# Shaping a minibinder against a PD(D/E)XK endonuclease domain

A tryptophan, with its broad aromatic ring, sits on a strand of today's target, a PD(D/E)XK endonuclease domain-containing protein from Pseudomonadota.

Here is the target: MDVKSAQATGNAALHYAAWQLSRKGWNVMTTARNAKGSDLFCVNSDESIKFGVQSKGVSKRGPVGLGSDLNNLRSEWWIVTINAKKDDPVCFILKLEEVKGLCFHSDPAKSKTGVQSYWLQPNQYDQPKFREAWHRLNPENLLPSG

And here is our starting minibinder, 70 residues long: QEFPFDFDDAASFQFMEDLADKILDVAKNRSSFEEFQKAMARFLRQFDEYFDEDDIDEAEEIFYRAWRRQ

A model of the two together, with the target as the first chain:
């Protein structure tokens, strides 16, 4: 059997996040796997609130690569799921600005690969304020302040 | 399973360092594409529980680029 474990883990994380968002009242649409940008697009019933989600899933607690240019990151919200293939996955909910503000920037001149420059590491996303913080996506928290 | 590092603040950097060393080793020592693919799969399996699908896919592409240059 040649199915890659990381692919199965990513699929589990994506659908778990979609299930959590759906049961909380969002209309959730998955995007094509080869599409850039958000993996999920969420709208409320009258379409007055819309947001995209980047889903990242790992089987164990591990880092998330962000590429070499943070301006390429487009999803407004990020959900990192650990233990994605277990009965009790844990989700960390972050805004894009938090991902950019917290990430680690490796020095490309000191890297043997030069392939990845930015990483969101476990001690950066695994914080109480992000852990299972689904309330951050409640409609009252997403409406423009008046 | 034997891992050379603790998965903490340094894990992403160490993964990239290990990847670079393994790409060079695999590219130099493979005589067929099938043998290359098996070596790549064996290496990446060590890390697939700790890195998401996008990062593993990117590492895989790095291996294929190294193979094509040989």
């Amino acid at each position: 059997m040649d199915v890659k474990s990381a692919q199965a883990t990513g699929n589990a994380a994506l659908h778990y996040a979609a299930w959590q968002l759906s049961r909380k009242g969002w209309n959730v649409m998955t995007t094509a796997r080869n599409a850039k940008g958000s993996d999920l697009f969420c709208v409320n019933s009258d379409e007055s609130i819309k947001f995209g989600v980047q889903s990242k899933g790992v089987s164990k607690r591990g880092p998330v690569g962000l590429g070499s240019d943070l301006n390429n990151l487009r999803s407004e919200w990020w959900i990192v799921t650990i233990n994605a293939k277990k009965d009790d996955p844990v989700c960390f909910i972050l805004k894009l600005e938090e991902v950019k503000g917290l990430c680690f920037h490796s020095d490309p001149a000191k890297s043997k690969t030069g392939v990845q420059s930015y990483w969101l590491q476990p001690n950066q996303y695994d914080q109480p304020k992000f852990r299972e913080a689904w309330h951050r996506l409640n409609p009252e928290n997403l409406l423009p302040s008046g | 399973q034997e891992f050379p590092f603790d998965f903490d603040d340094a894990a992403s950097f160490q993964f990239m360092e290990d990847l670079a060393d393994k790409i060079l080793d695999v590219a130099k020592n493979r005589s067929s594409f099938e043998e290359f693919q098996k070596a790549m799969a064996r290496f990446l399996r060590q890390f697939d529980e700790y890195f998401d699908e996008d990062d593993i896919d990117e590492a895989e592409e790095i291996f294929y680029r190294a193979w094509r240059r040989q």

Every structure and binding effect we discuss comes from computation, and none has been checked by experiment. We compare each variant with the working design, the best one so far. The starting binder has no reliable placement on the target, so while that holds, we cannot say what a replaced residue touches.

## The binder's loops and helices

We begin with Phe7Tyr, which adds a hydroxyl to a ring in the binder's first loop. Predicted affinity decreases. The binder remains unplaced, leaving no contacts to explain why.

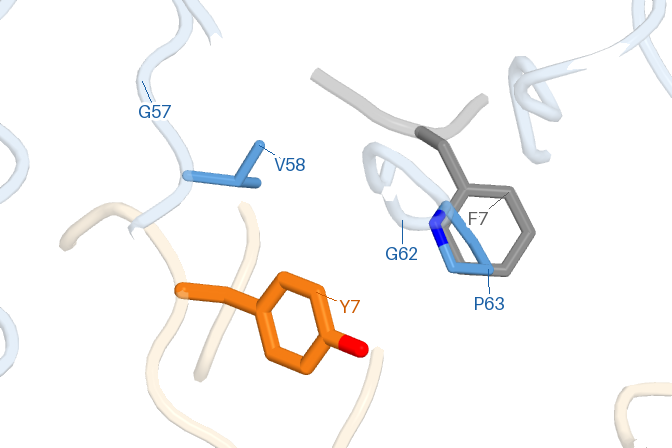
Phe7Tyr near target Gly62 and Pro63, with the old binder overlaid on the new pose; in close-ups the old side chain is gray, the new one orange and the target's residues blue. In every panel, a dashed line is a polar contact in that particular model; only those that persist from model to model count as bonds in the text.

Next come Asp9Glu and Glu49Trp in the loops, with Asp57Gln in helix 3. The result is lower predicted affinity. Shedding negative charge and adding a large ring does not settle the binder.

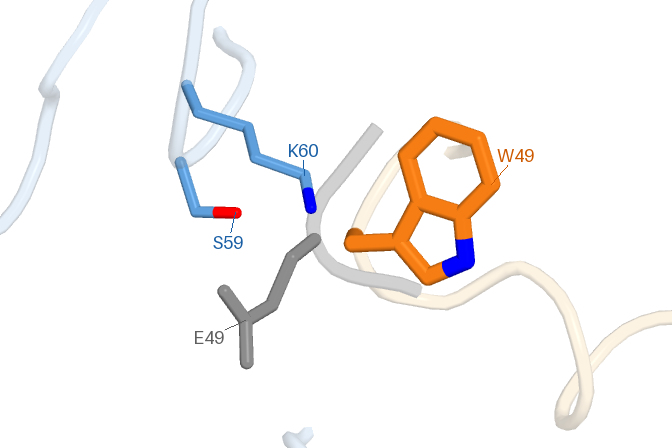
Glu49Trp with target Ser59 and Lys60.

Now take Asp9Tyr in the first loop, Ala20Trp in helix 1 and Asp55Asn in helix 3. Predicted affinity falls, and the added aromatics find no dependable partners.

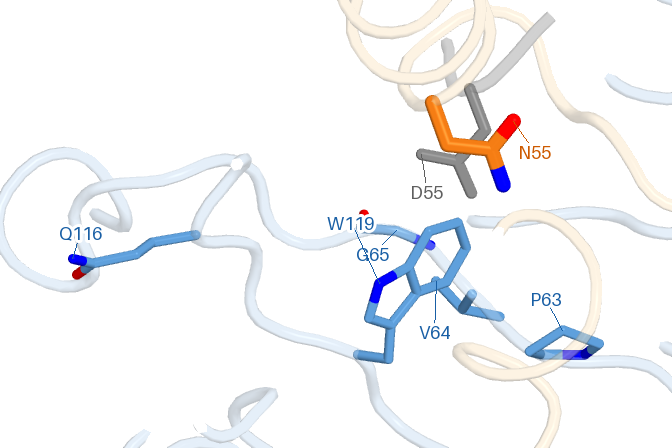
Asp55Asn with target Pro63, Gly65 and Trp119.

Asp9Phe, Ser12Asp, Glu17Asp and Glu49Asp all lie in loops. Together they decrease predicted affinity. Aspartate has a shorter reach than glutamate, but without a trustworthy pose we cannot tell whether that matters.

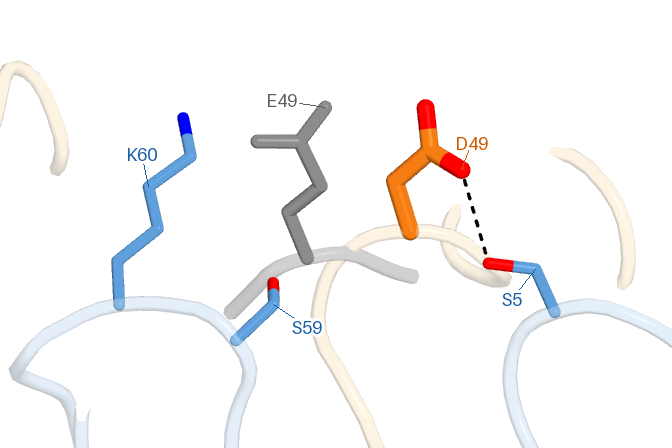
Glu49Asp with target Ser5, Ser59 and Lys60.

Staying in the loops, we try Asp9His, Met16Gln, Glu49His and Tyr50Trp. Again predicted affinity drops, with no clear interface. Every replacement of Asp9 has come in company, so we cannot blame that position.

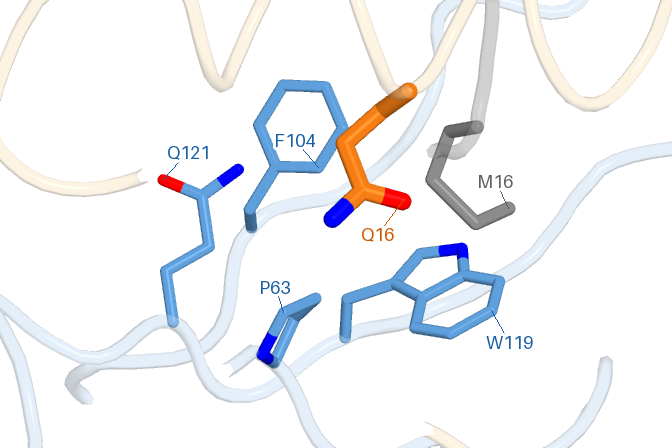
Met16Gln near target Phe104 and Trp119, with the old binder overlaid on the new pose.

Glu17Asp, Phe51Arg and Glu60Leu put a charge in place of a loop aromatic and a hydrophobic group on helix 3. The modeled binding weakens, and the placement stays uncertain.

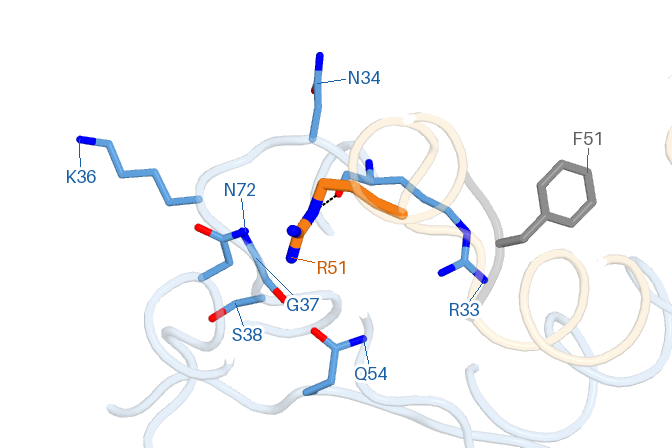
Phe51Arg near target Arg33, Asn34 and Lys36, with the old binder overlaid on the new pose.

Glu53Asn, by itself, shortens and neutralizes a side chain in helix 3. It lowers predicted affinity. Asparagine suits helices less well than glutamate, which might contribute, though no contacts tell us so.

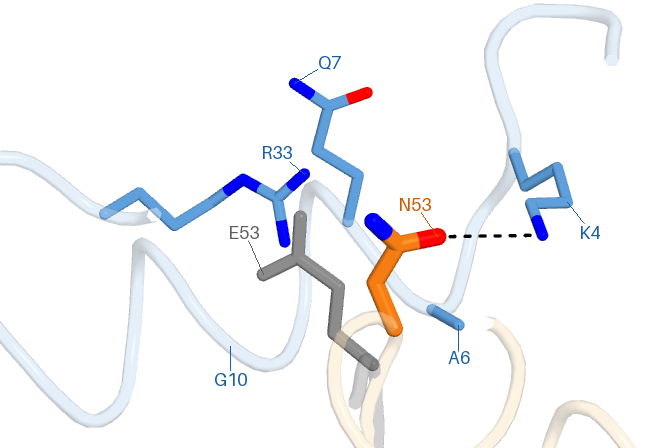
Glu53Asn with target Lys4, Ala6 and Gln7.

Further along that helix, Glu60Met swaps an acid for a flexible hydrophobic chain. Predicted affinity is essentially unchanged. There is still no firm pose, and we keep the glutamate.

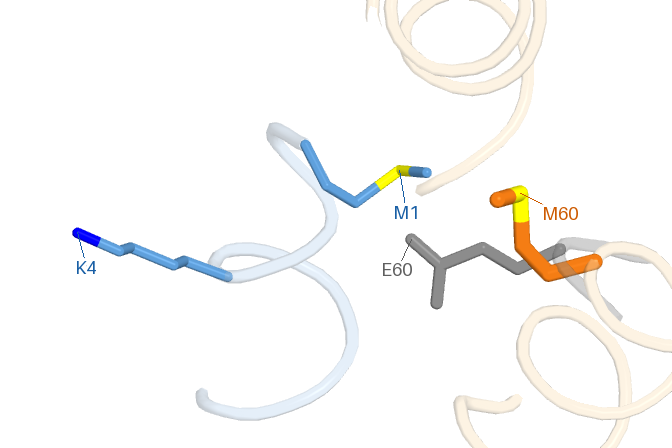
Glu60Met with target Met1 and Lys4.

Ala11Arg, Met16Lys, Glu17Gln and Glu53Asp make the first loop more positive and shorten an acid in helix 3. We see a decrease in predicted affinity, with no reliable contacts to account for it.

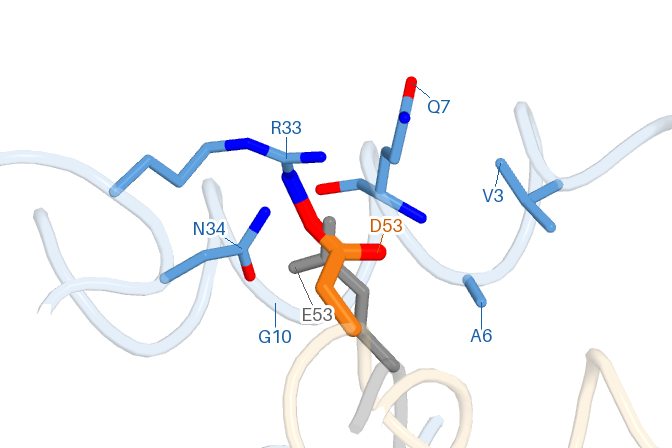
Glu53Asp with target Val3, Ala6 and Gln7.

Ala10Arg, Asp21Tyr, Asp55Glu and Glu60Arg span the first loop and helices 1 and 3. Predicted affinity goes down. This shift toward positive charge also leaves the binder unanchored.

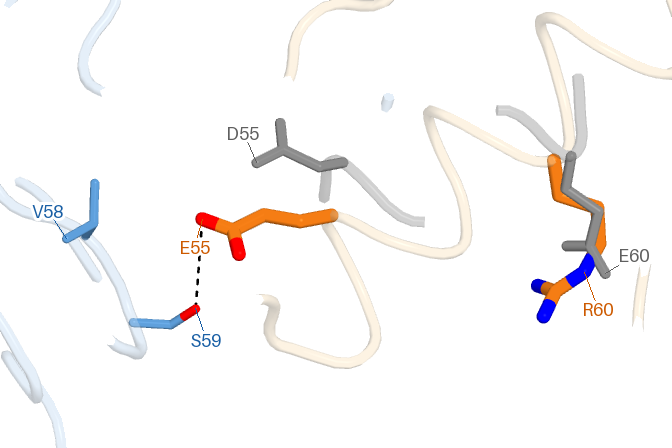
Asp55Glu and Glu60Arg with target Val58 and Ser59, the old binder overlaid on the new pose.

Phe7Tyr and Glu53Asp return, now with Ser12Tyr and Met16Thr in the first loop. The combination reduces predicted affinity, and the model offers no structural reason.

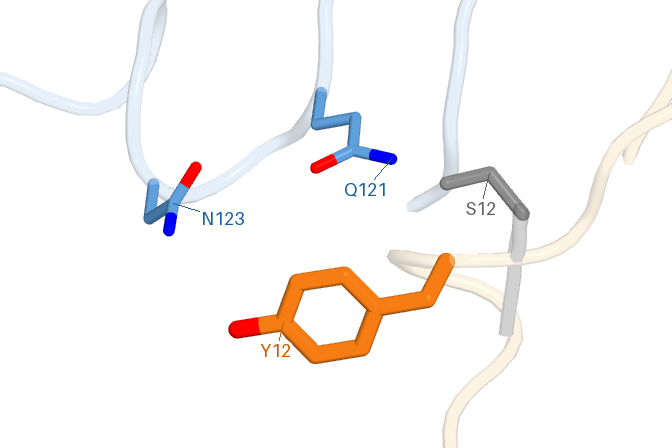
Ser12Tyr near target Gln121 and Asn123, with the old binder overlaid on the new pose.

Ala20Gln and Asp21Glu lengthen neighboring side chains in helix 1, while Glu60Ile adds a branched one to helix 3. Predicted affinity declines, with the pose unresolved. Our working design is still the starting sequence.

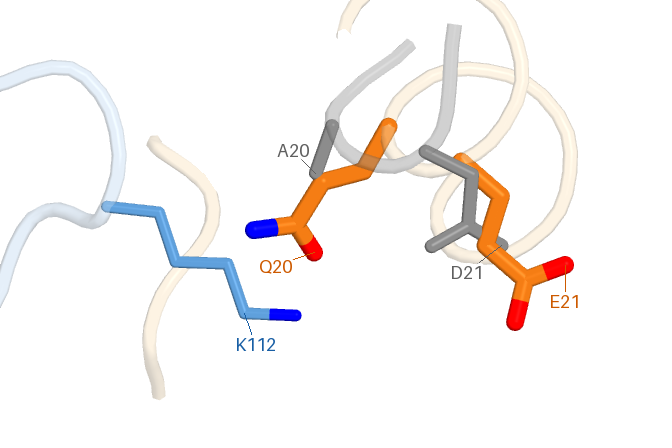
Asp21Glu and Ala20Gln near target Lys112, with the old binder overlaid on the new pose.

## The approach to helix 3

Phe51Leu replaces a flat ring, of unknown contacts, with a smaller branched side chain in the loop before helix 3. Predicted affinity increases, and the binder now takes a credible pose. Leu51 rests against the target's Pro63 and Trp119. Both offer nonpolar rings, and leucine plausibly fits them better than phenylalanine does. This is a lone mutation, so it earns the credit, and we carry it forward.

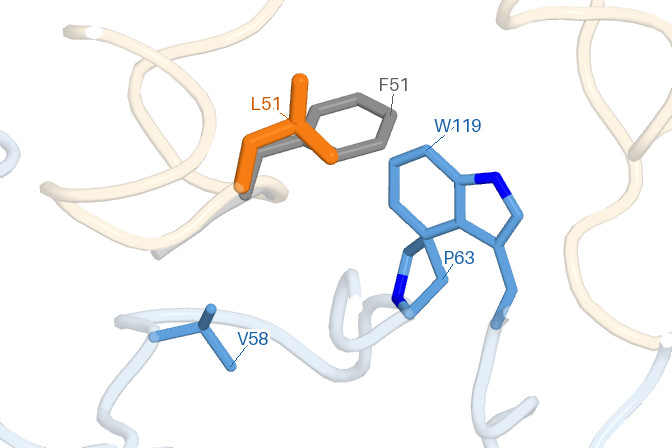
Phe51Leu with target Val58, Pro63 and Trp119.

On that background come Ala11Glu, Met16Gly and Glu58Met. Binder Met16 lies against target Trp119, while Ala11 and, in helix 3, Glu58 have no lasting partners. Predicted affinity rises, and all three join the working design.

The pose shifts. Glu11 stays free and Gly16 only grazes Trp119, but Met58 lies against target Gly67 and Trp119. Binder Phe15 gains Pro63 and Trp119, and Gln14 reaches target Phe104, while Phe7 and Asp8 lose hydrogen bonds to target Gln121 and Asn123. A glycine leaves room beside the tryptophan that methionine may fill well, although we cannot separate the mutations.

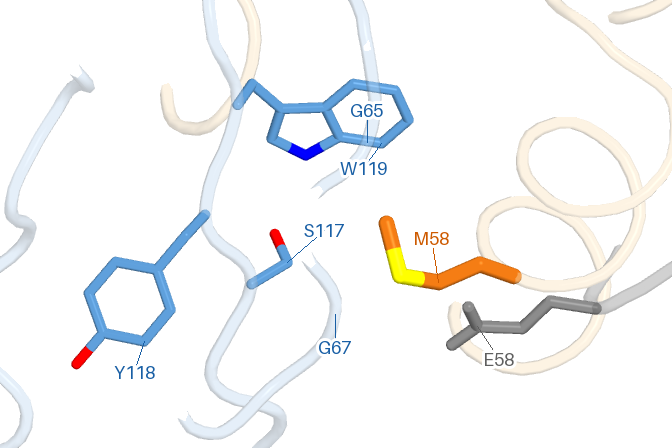
Glu58Met with target Gly65, Gly67 and Trp119.

## The target's Phe104 and Lys60 loops

Consider Gln14Pro, Tyr50Arg and Arg69Ala. Binder Gln14 touches target Phe104, Tyr50 lies along Lys60 and Gly62, and Arg69 meets Gly114. Predicted affinity decreases sharply, and the binder loses its defined pose. Proline restricts the backbone, arginine brings positive charge toward a lysine, and alanine removes reach; this variant alone cannot tell us which matters.

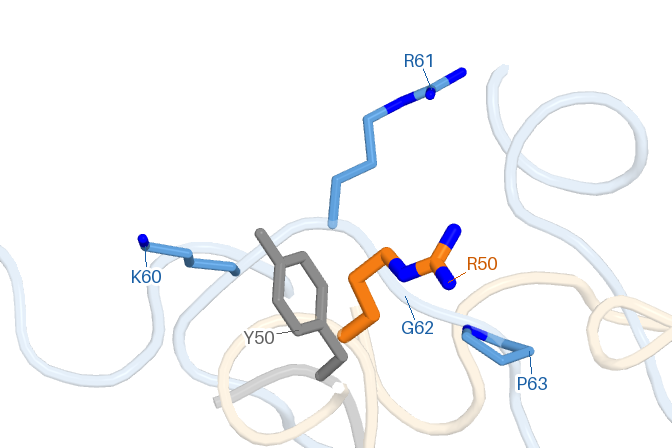
Tyr50Arg near target Lys60 and Arg61, with the variant overlaid on the earlier design's pose.

Now we try Phe7Tyr, Glu49Thr and Asp55Tyr. Binder Phe7 contacts target Gly62, Pro63 and Pro122. Glu49 pairs its backbone with Ser59 and Lys60 and forms a salt bridge to Lys60. Asp55 makes a salt bridge to Lys56, hydrogen-bonds to the Gly65 backbone and touches Trp119. The variant has lower predicted affinity, so we set it aside.

In its shifted pose, Tyr7 hydrogen-bonds through backbone to target Arg61, and Tyr55 sits against Val58, Pro63 and Trp119, with a hydrogen bond to the Pro63 backbone. Thr49 holds nothing steadily. The new contacts probably fail to repay the lost backbone pairing and salt bridges.

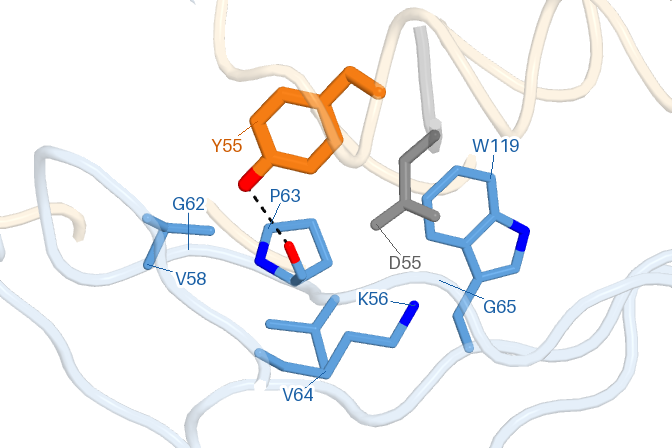
Asp55Tyr with target Lys56, Pro63, Gly65 and Trp119.

What about Gln14Pro alone, replacing the glutamine that touches target Phe104? Predicted affinity drops steeply, and no dependable pose survives. Proline lacks a backbone NH and limits how a loop bends, which this particular loop sequence may not tolerate. That could be enough to explain the earlier collapse with Tyr50Arg and Arg69Ala.

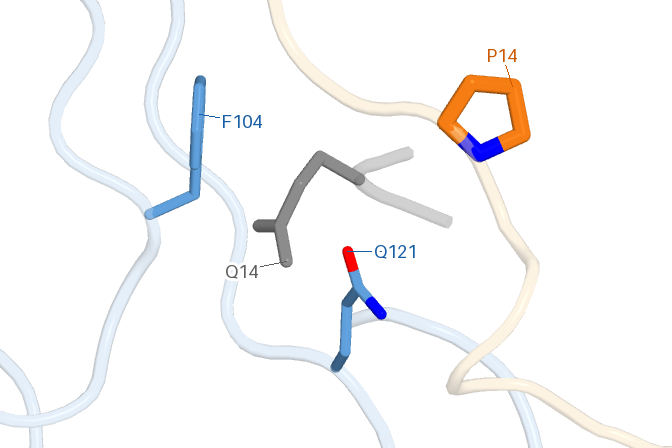
Gln14Pro near target Phe104 and Gln121, with the variant overlaid on the earlier design's pose.

## Helix 1 and the flanking loops

The next variant combines Ser12Gly, Phe13Ile, Gln14Pro and Ala20His. Binder Ser12 has no steady partner, Phe13 brushes target Gln121, Gln14 touches Phe104, and Ala20 just reaches Thr113. Predicted affinity increases, and we keep all four.

His20 hydrogen-bonds to target Ser111, Thr113 and Ser117 and leans on Val115. Its ring can donate and accept hydrogen bonds, a likely match for this hydroxyl-rich loop. Gly12 and Ile13 make no lasting contacts, and Pro14 keeps Phe104. Binder Phe7 and Asp8 regain their hydrogen bonds, while Asp21 loses a salt bridge to target Lys112. Why is proline acceptable now? Perhaps Gly12 loosens the loop, or His20 compensates; nothing isolates the cause.

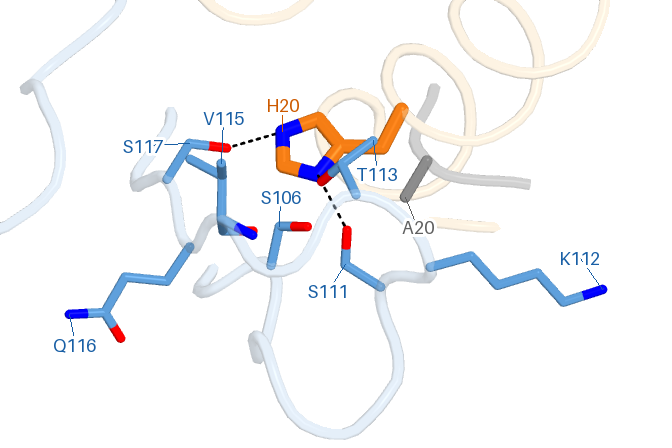
Ala20His with target Ser111, Thr113, Val115 and Ser117.

We turn to Glu35Gln in helix 2, Tyr50Arg in the following loop and Phe63Met in helix 3. Of the old residues, only Tyr50 steadily touches the target, at Lys60. Up goes predicted affinity, and these mutations stay too.

Gln35 and Met63 make no steady contact. Arg50 runs along target Lys60 and Arg61 and hydrogen-bonds to the Arg61 backbone, which may offset having like charges close together. The pose shifts as well: binder Leu19 gains Pro63, His20 engages Ser117 more closely, and Phe7 lets go of Pro63, Gln121 and Pro122. The gain belongs to the set.

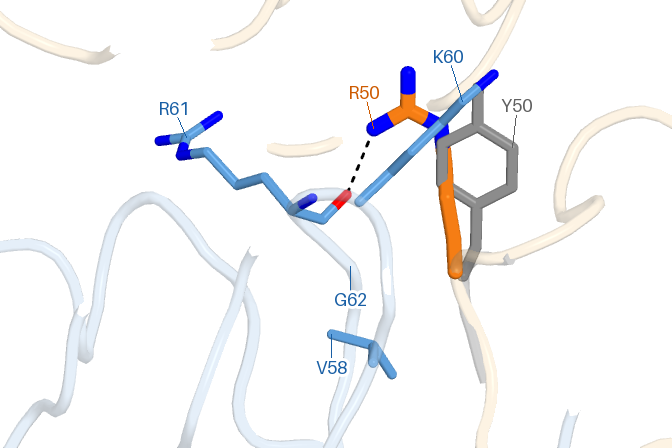
Tyr50Arg with target Lys60, Arg61 and Gly62.

## The interface as a whole

That variant is our best overall, with a confidently modeled interface and far higher predicted affinity than the start.

Its sequence is: QEFPFDFDDAEGIPFGEDLHDKILDVAKNRSSFEQFQKAMARFLRQFDERLDEDDIDMAEEIMYRAWRRQ

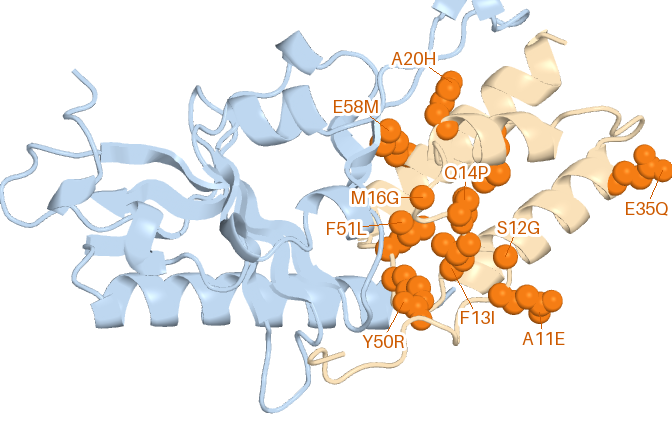
The final complex, with the target pale blue, the binder pale orange and side chains that differ from the start as orange spheres.

So what does this target want? At the center, the predictions favor aliphatic side chains around its Pro63 and Trp119. Binder Leu19 touches both, Leu51 and Phe47 cover the proline, and Ile23, Met58 and Ala59 surround the tryptophan. Leucine over phenylalanine at 51 is our one isolated gain.

Around that center, they favor polar groups with specific partners: a hydrogen-bonding histidine at binder position 20 for the target's Ser117 loop, and aspartate at 55 for Lys56 and the Gly65 backbone. Glu49 pairs its backbone with target Ser59 and Lys60, while Arg50 reaches the Arg61 backbone. Binder Leu24, Ile62, Arg65 and Arg69 supply long or branched chains against target Val115. Most of these preferences rest on combined mutations or modeled contacts alone.

The predictions argue against giving up the acids at 49 and 55 together, and against proline at 14 without the mutations that accompany it here. They also offer little support for scattering aromatics or charges over a binder that has yet to find its seat.